Researcher: A methionine sits on a loop beside a helical stretch of our target, a thioredoxin family protein from Actinomycetota.

The target sequence is: MHEVTKDNFRELVSEGTTLVDMWGPDCTTCLALMPDVERIAEEKQDVKVVTLEAPKARRLCMELKVMGLPAFLLFRDGEEVSRLAGPSLSAPALQEWLDENLKEVS

The starting nanobody, numbered sequentially along its chain, is: QVQLQESGGGLVQAGGSLRLSCKASGITLDDLFVTWYRQAPGKERELVALIDDEGDTLTVDSVKGRFTISRDNVQNTVYLEMNNLKPEDTAVYYCNAKRFFGAEEYWGQGTQVTVSS

The two are predicted to dock like this:
Amino acid sequence: MHEVTKDNFRELVSEGTTLVDMWGPDCTTCLALMPDVERIAEEKQDVKVVTLEAPKARRLCMELKVMGLPAFLLFRDGEEVSRLAGPSLSAPALQEWLDENLKEVS
Amino acid sequence: QVQLQESGGGLVQAGGSLRLSCKASGITLDDLFVTWYRQAPGKERELVALIDDEGDTLTVDSVKGRFTISRDNVQNTVYLEMNNLKPEDTAVYYCNAKRFFGAEEYWGQGTQVTVSS
Repeated sequence: MHEVTKDNFRELVSEGTTLVDMWGPDCTTCLALMPDVERIAEEKQDVKVVTLEAPKARRLCMELKVMGLPAFLLFRDGEEVSRLAGPSLSAPALQEWLDENLKEVS
Repeated sequence: QVQLQESGGGLVQAGGSLRLSCKASGITLDDLFVTWYRQAPGKERELVALIDDEGDTLTVDSVKGRFTISRDNVQNTVYLEMNNLKPEDTAVYYCNAKRFFGAEEYWGQGTQVTVSS
């Protein structure tokens, strides 16, 4: 998985399909989900998986209207097409959401 | 015992102004994300403006330049100042407060804003 920053975020999501894992060190649910995100990155070669540390990119999070963590944003060619967020997110919910949104493209 | 109480809504003519208040009791708002949403009849609730826990703000394009969100930590209140109101701004306005990390989230009951031509 590739870590992105506020400085390269827009370039990195600009082409193709990108799953953005927004996280923070004080977000225990985010950290608990990270192994599942790594597994998804290894299994789904048609999706680029990147991580963004939200406390280091506060203005970007504001502009994306991310008001809490965990949050997953799905971008296609620079445009956000779906998101999944909530304090009680589970790995099965993440997997189901992602599978459903990738199915719509193929 | 945590409550968010919206006030300041009402009927106003197009071009007019209103200031909505979201006063909290049982919590302090100064370290929370506070968001104003609105919902018109038959439409989904939409974000209008937000203020983060450091005081930085965002307003959506449809109200940019007309609506301003602010926070008064002494009064434990967040405001939405609405200027140059249009009939399409007619909706129930809701205040939401949430902690960025964790599940803490609160909603007010809403206040009606009606803009007539």

How do they meet?

Modeller: Every structure and binding effect here comes from prediction, with no laboratory measurement behind it. That methionine, the target's M67, touches binder residues F33, L47, L50, K98 and F100. Acidic residues in the binder's CDR2 form salt bridges with the target's R58 and R59, while CDR2 leucines lie against its M62.

Researcher: Could F33→L, in CDR1, cost the binder some of its grip?

Modeller: No, the predicted grip tightens greatly, and this variant becomes the parent. Leucine still touches the target's M67, and although L47 and D52 lose some packing, CDR3 settles differently. Binder K98 gains a hydrogen bond to the M67 backbone, F100 reaches the target's R58 and M62, and F101 now lies among its A54, P55, R58, C61, M67 and L69. The smaller side chain may leave room for that arrangement.

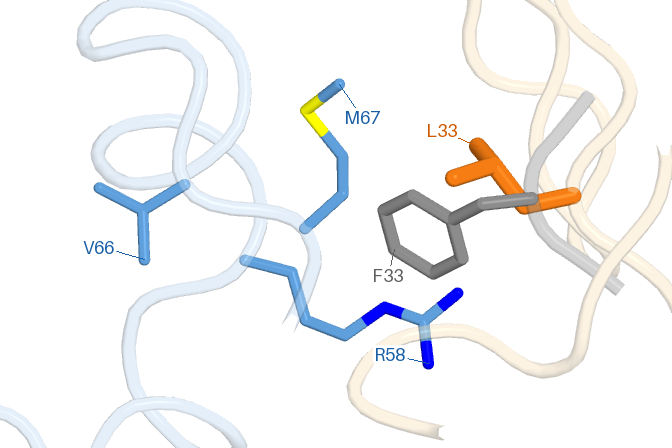
F33→L near target R58, V66 and M67, with the old side chain gray, the new one orange and target residues blue. Here and below, any dashes link polar atoms that lie close in one sampled model; the text follows the consensus of the predictions, so the two can differ.

Researcher: Would you tag L33→W/K98→Q/F101→Y, spanning CDR1 and CDR3, as better, worse or a tie?

Modeller: Worse, by prediction. Binder W33 adds contact with the target's M62, but Q98 touches M67 without lysine's hydrogen bond. Y101 keeps only the target's P55 and L69, losing the backbone hydrogen bond F101 makes with M67. Its hydroxyl may suit that largely nonpolar patch poorly, though any of the replacements could be responsible.

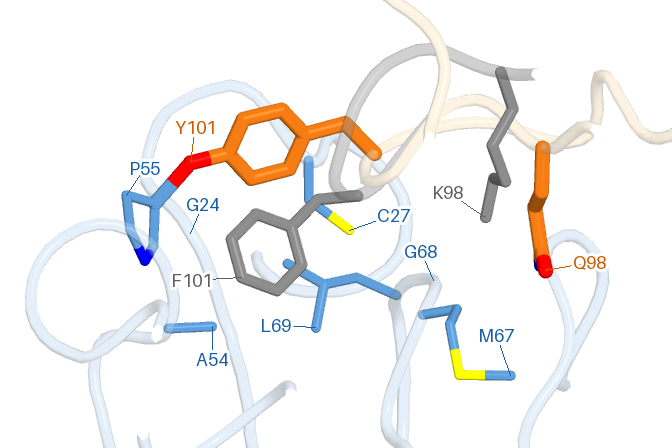
F101→Y/K98→Q near target A54, P55, M67 and L69.

Researcher: Does binding rise after F100→W, in CDR3?

Modeller: No, predicted binding falls. Tryptophan covers the same target residues as phenylalanine: R58, M62 and M67. Binder L47 and D52 gain contacts, while F101 loses its packing against M67. The larger ring may nudge its neighbour in this parent, but the contacts give no firm explanation.

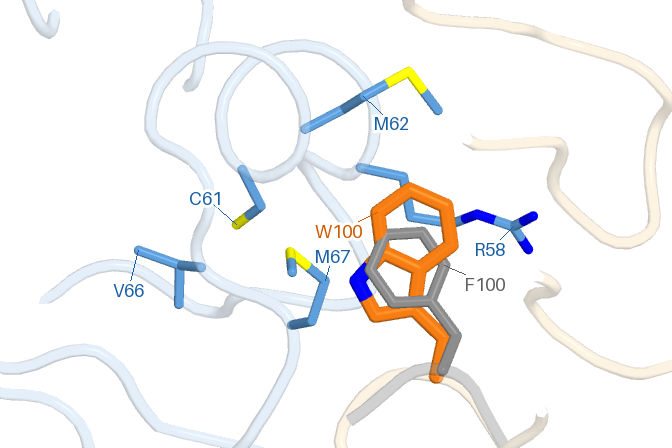
F100→W beside target R58, M62 and M67.

Researcher: True or false: L58→F/R99→K/F100→W, in CDR2 and CDR3, would outperform the parent.

Modeller: False, it is expected to underperform. Binder F58 meets the target's M62 and E63 as leucine does, and W100 keeps the same partners. Position 99 goes from grazing M67 to having no lasting contact. Elsewhere, binder L33 leaves M67, E54 stops packing against the target's R58, and D56 loses its salt bridge to R59. Since F100→W is unfavorable alone, the other replacements are hard to judge.

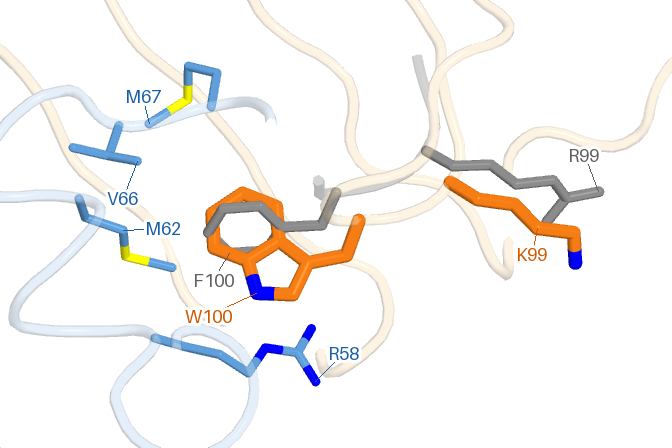
F100→W/R99→K near target R58, M62 and M67.

Researcher: Is G102→S, in CDR3, good or bad for binding?

Modeller: Bad, in the model. Glycine brushes the target's M67 and G68, serine brushes only M67, and binder F101 stops packing against M67. Glycine allows backbone angles that other residues resist, so it may help the loop position the ring next door.

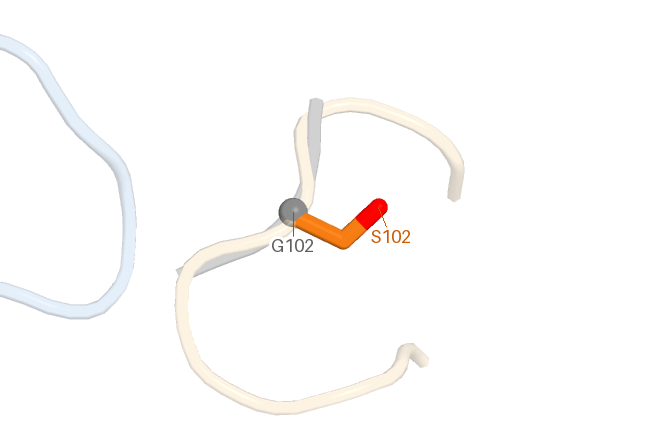
G102→S, with no target residue close enough to be drawn.

Researcher: Could D52→T, in CDR2, weaken the binder's hold?

Modeller: Yes, the computed hold loosens sharply. Aspartate forms a salt bridge with the target's R58, whereas neutral threonine just rests against M62. Binder D56 also loses its bridge to the target's R59. I infer that a little packing is a poor exchange for a negative charge beside these arginines.

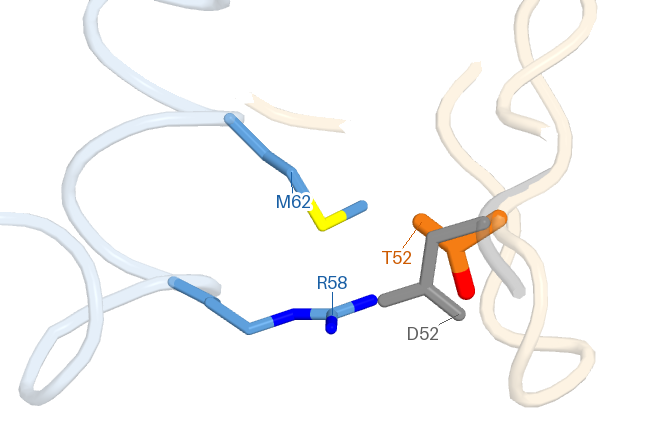
D52→T beside target R58 and M62.

Researcher: Better, worse or a tie for F101→L, in CDR3?

Modeller: The prediction is worse. Leucine keeps the backbone hydrogen bond with the target's M67 and still touches A54, P55, M67 and L69, but misses R58 and C61. Binder F100 shifts too, trading M62 and M67 for C61. Being hydrophobic seems insufficient here: a phenyl ring probably fills the space more completely.

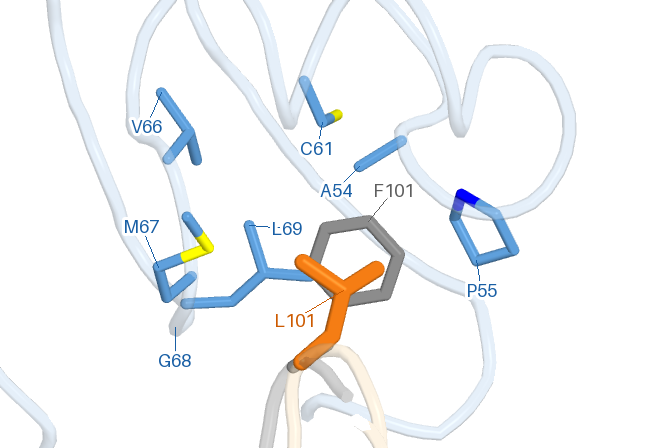
F101→L among target A54, P55, C61, M67 and L69.

Researcher: Does binding rise with L58→R/F100→D/G102→Y, across CDR2 and CDR3?

Modeller: No, it is predicted to fall steeply. The variant has no reliable docked arrangement, so its contacts are unknown. In the parent, binder L58 and F100 both lie against the target's M62, and F100 also covers M67. Putting charges on those nonpolar surfaces could be costly, as could replacing the flexible glycine with a bulky ring, but the effects cannot be separated.

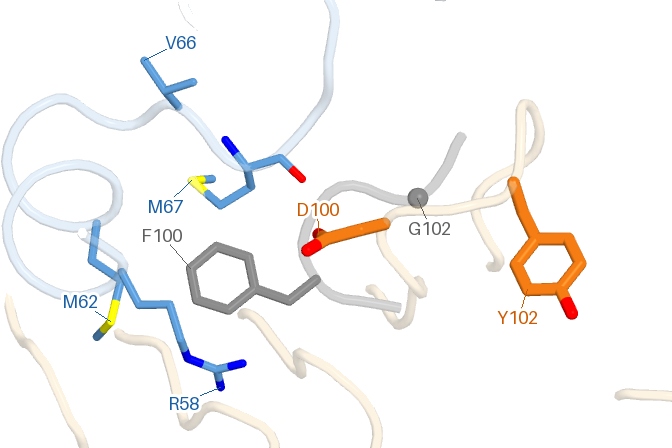
G102→Y/F100→D laid onto the parent's pose, near target R58, M62 and M67.

Researcher: True or false: L50→Y, in CDR2, would beat the parent.

Modeller: False, it is expected to do far worse. Leucine touches both the target's M62 and M67, and with tyrosine the model cannot place the binder with any certainty. A long, rigid ring with a polar tip probably fits badly where a compact aliphatic side chain meets both methionines.

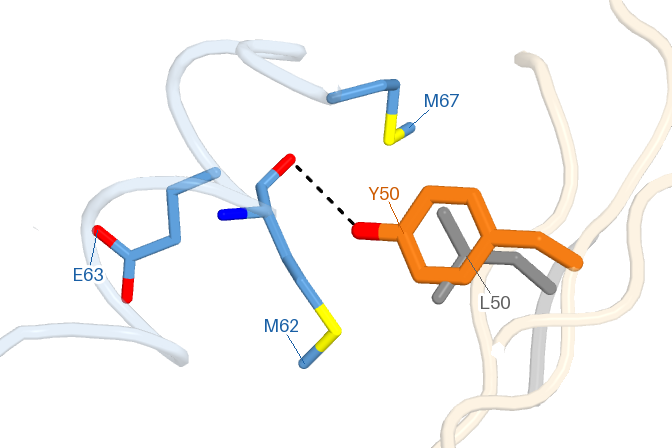
L50→Y near target M62, E63 and M67.

Researcher: Good or bad for binding: L50→W/K98→I/F100→W, in CDR2 and CDR3?

Modeller: Very bad, as modelled. Binder W50 still reaches both methionines, and W100 adds the target's C61 plus hydrogen bonds to the V66 and M67 backbone. However, I98 cannot make lysine's hydrogen bond and scarcely meets M67, while binder L33 loses M67 altogether. Crowding at position 50 would agree with the tyrosine result, though this variant does not isolate it. Added contacts need not mean a better fit.

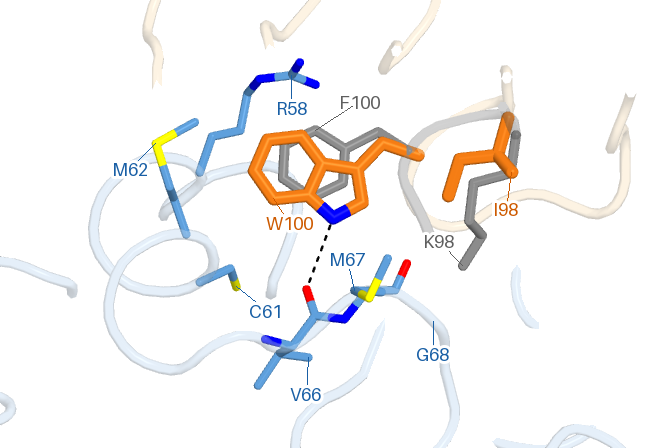
F100→W/K98→I near target R58, C61, M62, V66 and M67.

Researcher: Could K98→N, in CDR3, cost the binder some grip?

Modeller: Yes, the predicted grip loosens a great deal. Lysine donates a hydrogen bond to the target's M67 backbone, while asparagine only grazes that residue. Binder F101 loses its packing there as well. Asparagine can donate hydrogen bonds too, so the likelier shortcoming is its shorter reach or its lack of charge.

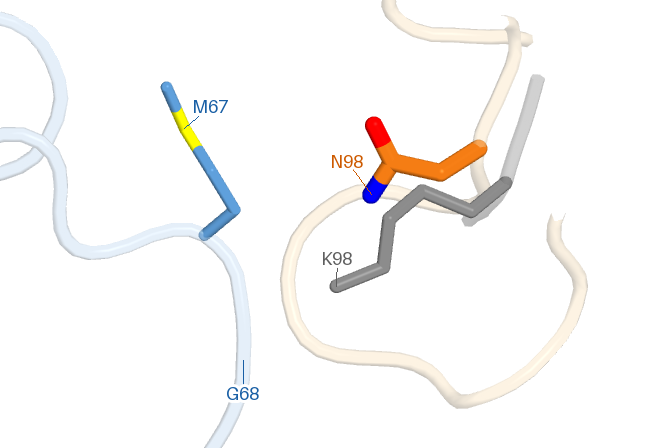
K98→N near target M67 and G68.

Researcher: How would you tag E54→M/L58→I/F100→W, in CDR2 and CDR3: better, worse or a tie?

Modeller: Far worse, by prediction. Binder M54 hardly touches the target's R58, against which glutamate packs. Binder I58 keeps M62 but drops E63, W100 lacks contact with M67, and T57 loses its backbone hydrogen bond to the target's R59. Removing an acid near arginine and altering the leucine's shape may both unsettle CDR2, but neither is tested alone.

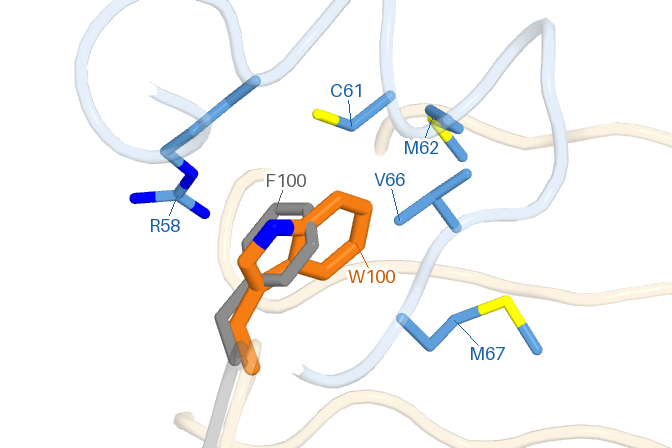
F100→W in this variant, near target R58, C61, M62 and M67.

Researcher: Does binding rise after T57→I/K98→R/F100→W, also in CDR2 and CDR3?

Modeller: Yes, predicted binding rises, and this variant becomes the parent. Binder I57 keeps the hydrogen bond to the target's R59, which depends on backbone atoms. R98 lies against M67 in place of lysine's hydrogen bond, and W100 covers the target's R58, M62 and M67. Binder D52 gains M62, while D56 loses its salt bridge.

Researcher: Yet F100→W alone is unfavorable in the model.

Modeller: So one or both of its companions apparently make the difference, though the contacts don't show how. Arginine preserves lysine's length and charge, which may matter more than that particular hydrogen bond.

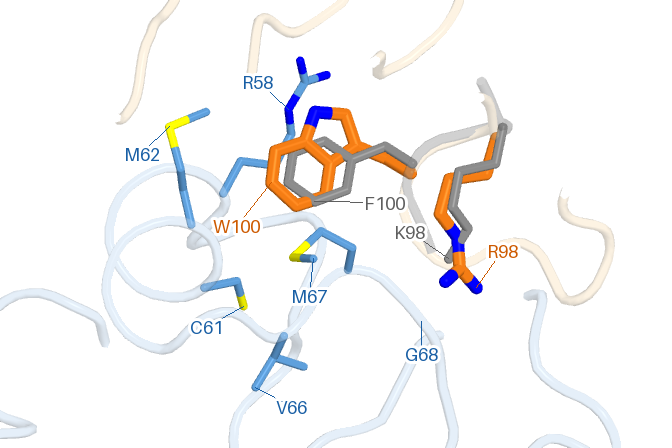
F100→W/K98→R near target R58, M62, M67 and G68.

Researcher: True or false: T28→I/L32→Y/V34→T, in and around CDR1, would outperform this parent.

Modeller: False, it is predicted to underperform. None of these positions makes lasting contact with the target, before or after. Still, binder W100 gains the target's C61 and a hydrogen bond to the V66 backbone, while F101 loses its packing against M67. The effect is presumably indirect, perhaps through the way CDR1 supports CDR3.

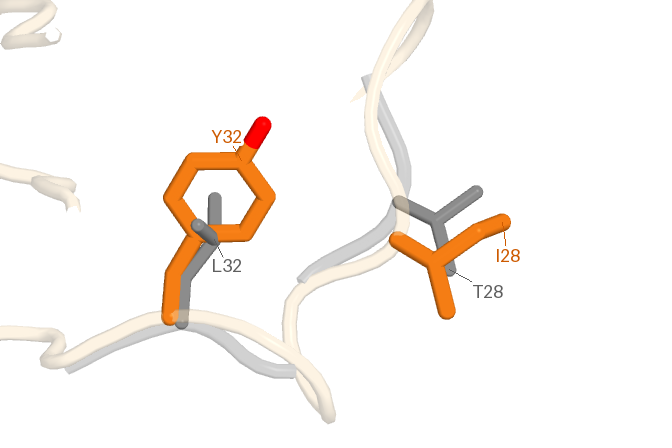
T28→I/L32→Y, with no target residue near enough to be drawn.

Researcher: Is D56→I/L58→D/R98→I, in CDR2 and CDR3, good or bad for binding?

Modeller: Very bad in the prediction, and no trustworthy complex emerges. In the parent, binder D56 only skims the target's R59 and M62, L58 rests on M62, and R98 on M67. The variant puts a carboxylate at a hydrophobic contact and removes the long basic side chain. Either could hurt, and so could losing the acid near R59.

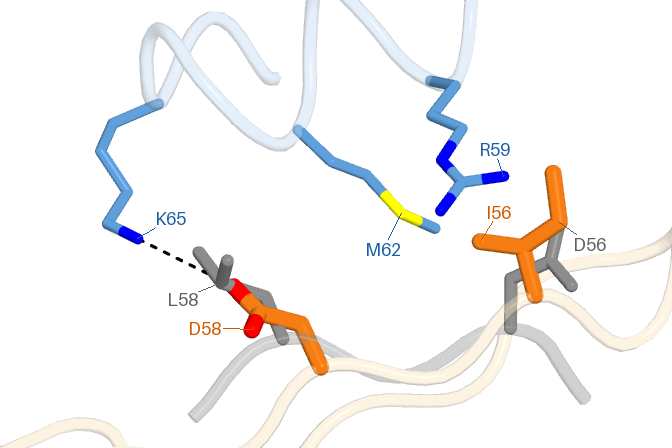
L58→D/D56→I near target R59, M62 and K65.

Researcher: Could L58→V, in CDR2, loosen the grip?

Modeller: Yes, the modelled grip loosens greatly. Valine still touches the target's M62, and binder L47 even gains M67, so the contacts don't account for the drop. Possibly a shorter side chain, branched close to the backbone, fits M62 less snugly.

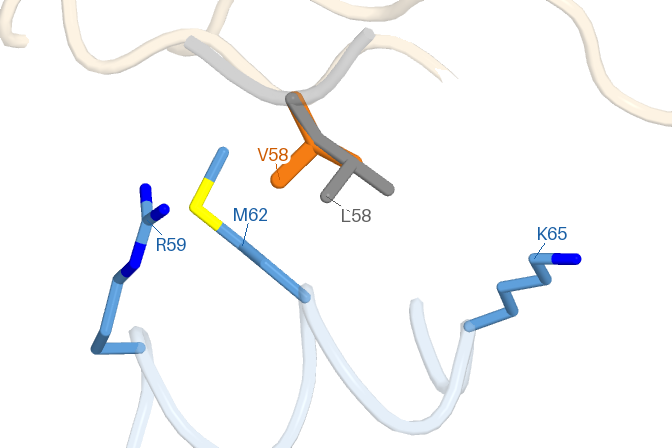
L58→V near target R59, M62 and K65.

Researcher: Which design comes out best overall?

Modeller: The one carrying F33→L/T57→I/K98→R/F100→W. It is predicted to bind far better than the start, with a confidently modelled interface.

Its sequence is: QVQLQESGGGLVQAGGSLRLSCKASGITLDDLLVTWYRQAPGKERELVALIDDEGDILTVDSVKGRFTISRDNVQNTVYLEMNNLKPEDTAVYYCNARRWFGAEEYWGQGTQVTVSS

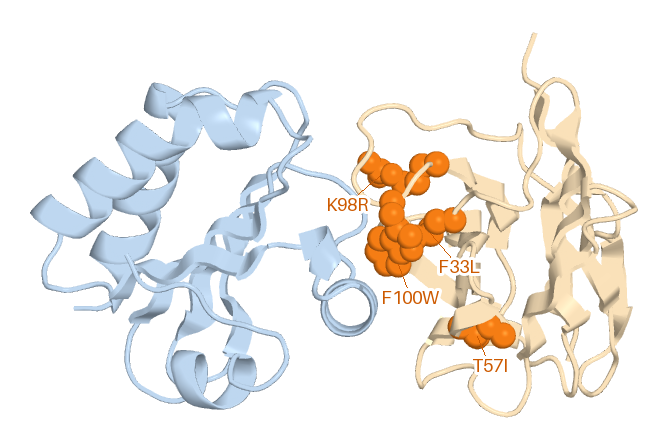
The whole final complex, with the target pale blue, the binder pale orange and side chains that differ from the start as orange spheres.

Researcher: What does this target want from a binder?

Modeller: The predictions favor well-fitted hydrophobic side chains around the target's M62 and M67, with leucines at binder positions 33, 50 and 58. Beside them, binder D52, D53 and E54 supply negative charge to the target's R58, with the clearest evidence for D52, and the backbone at binder position 57 bonds to R59.

In CDR3, they favor a long basic residue at 98, an aromatic ring at 100, phenylalanine at 101 and glycine at 102. F101 both packs against the target's M67 and bonds to its backbone. Tryptophan at 100 is favored only together with I57 and R98.

They argue against large rings at binder position 50, neutralizing D52, shortening the side chains at 58, 98 or 101, and, less certainly, placing charges against the methionines.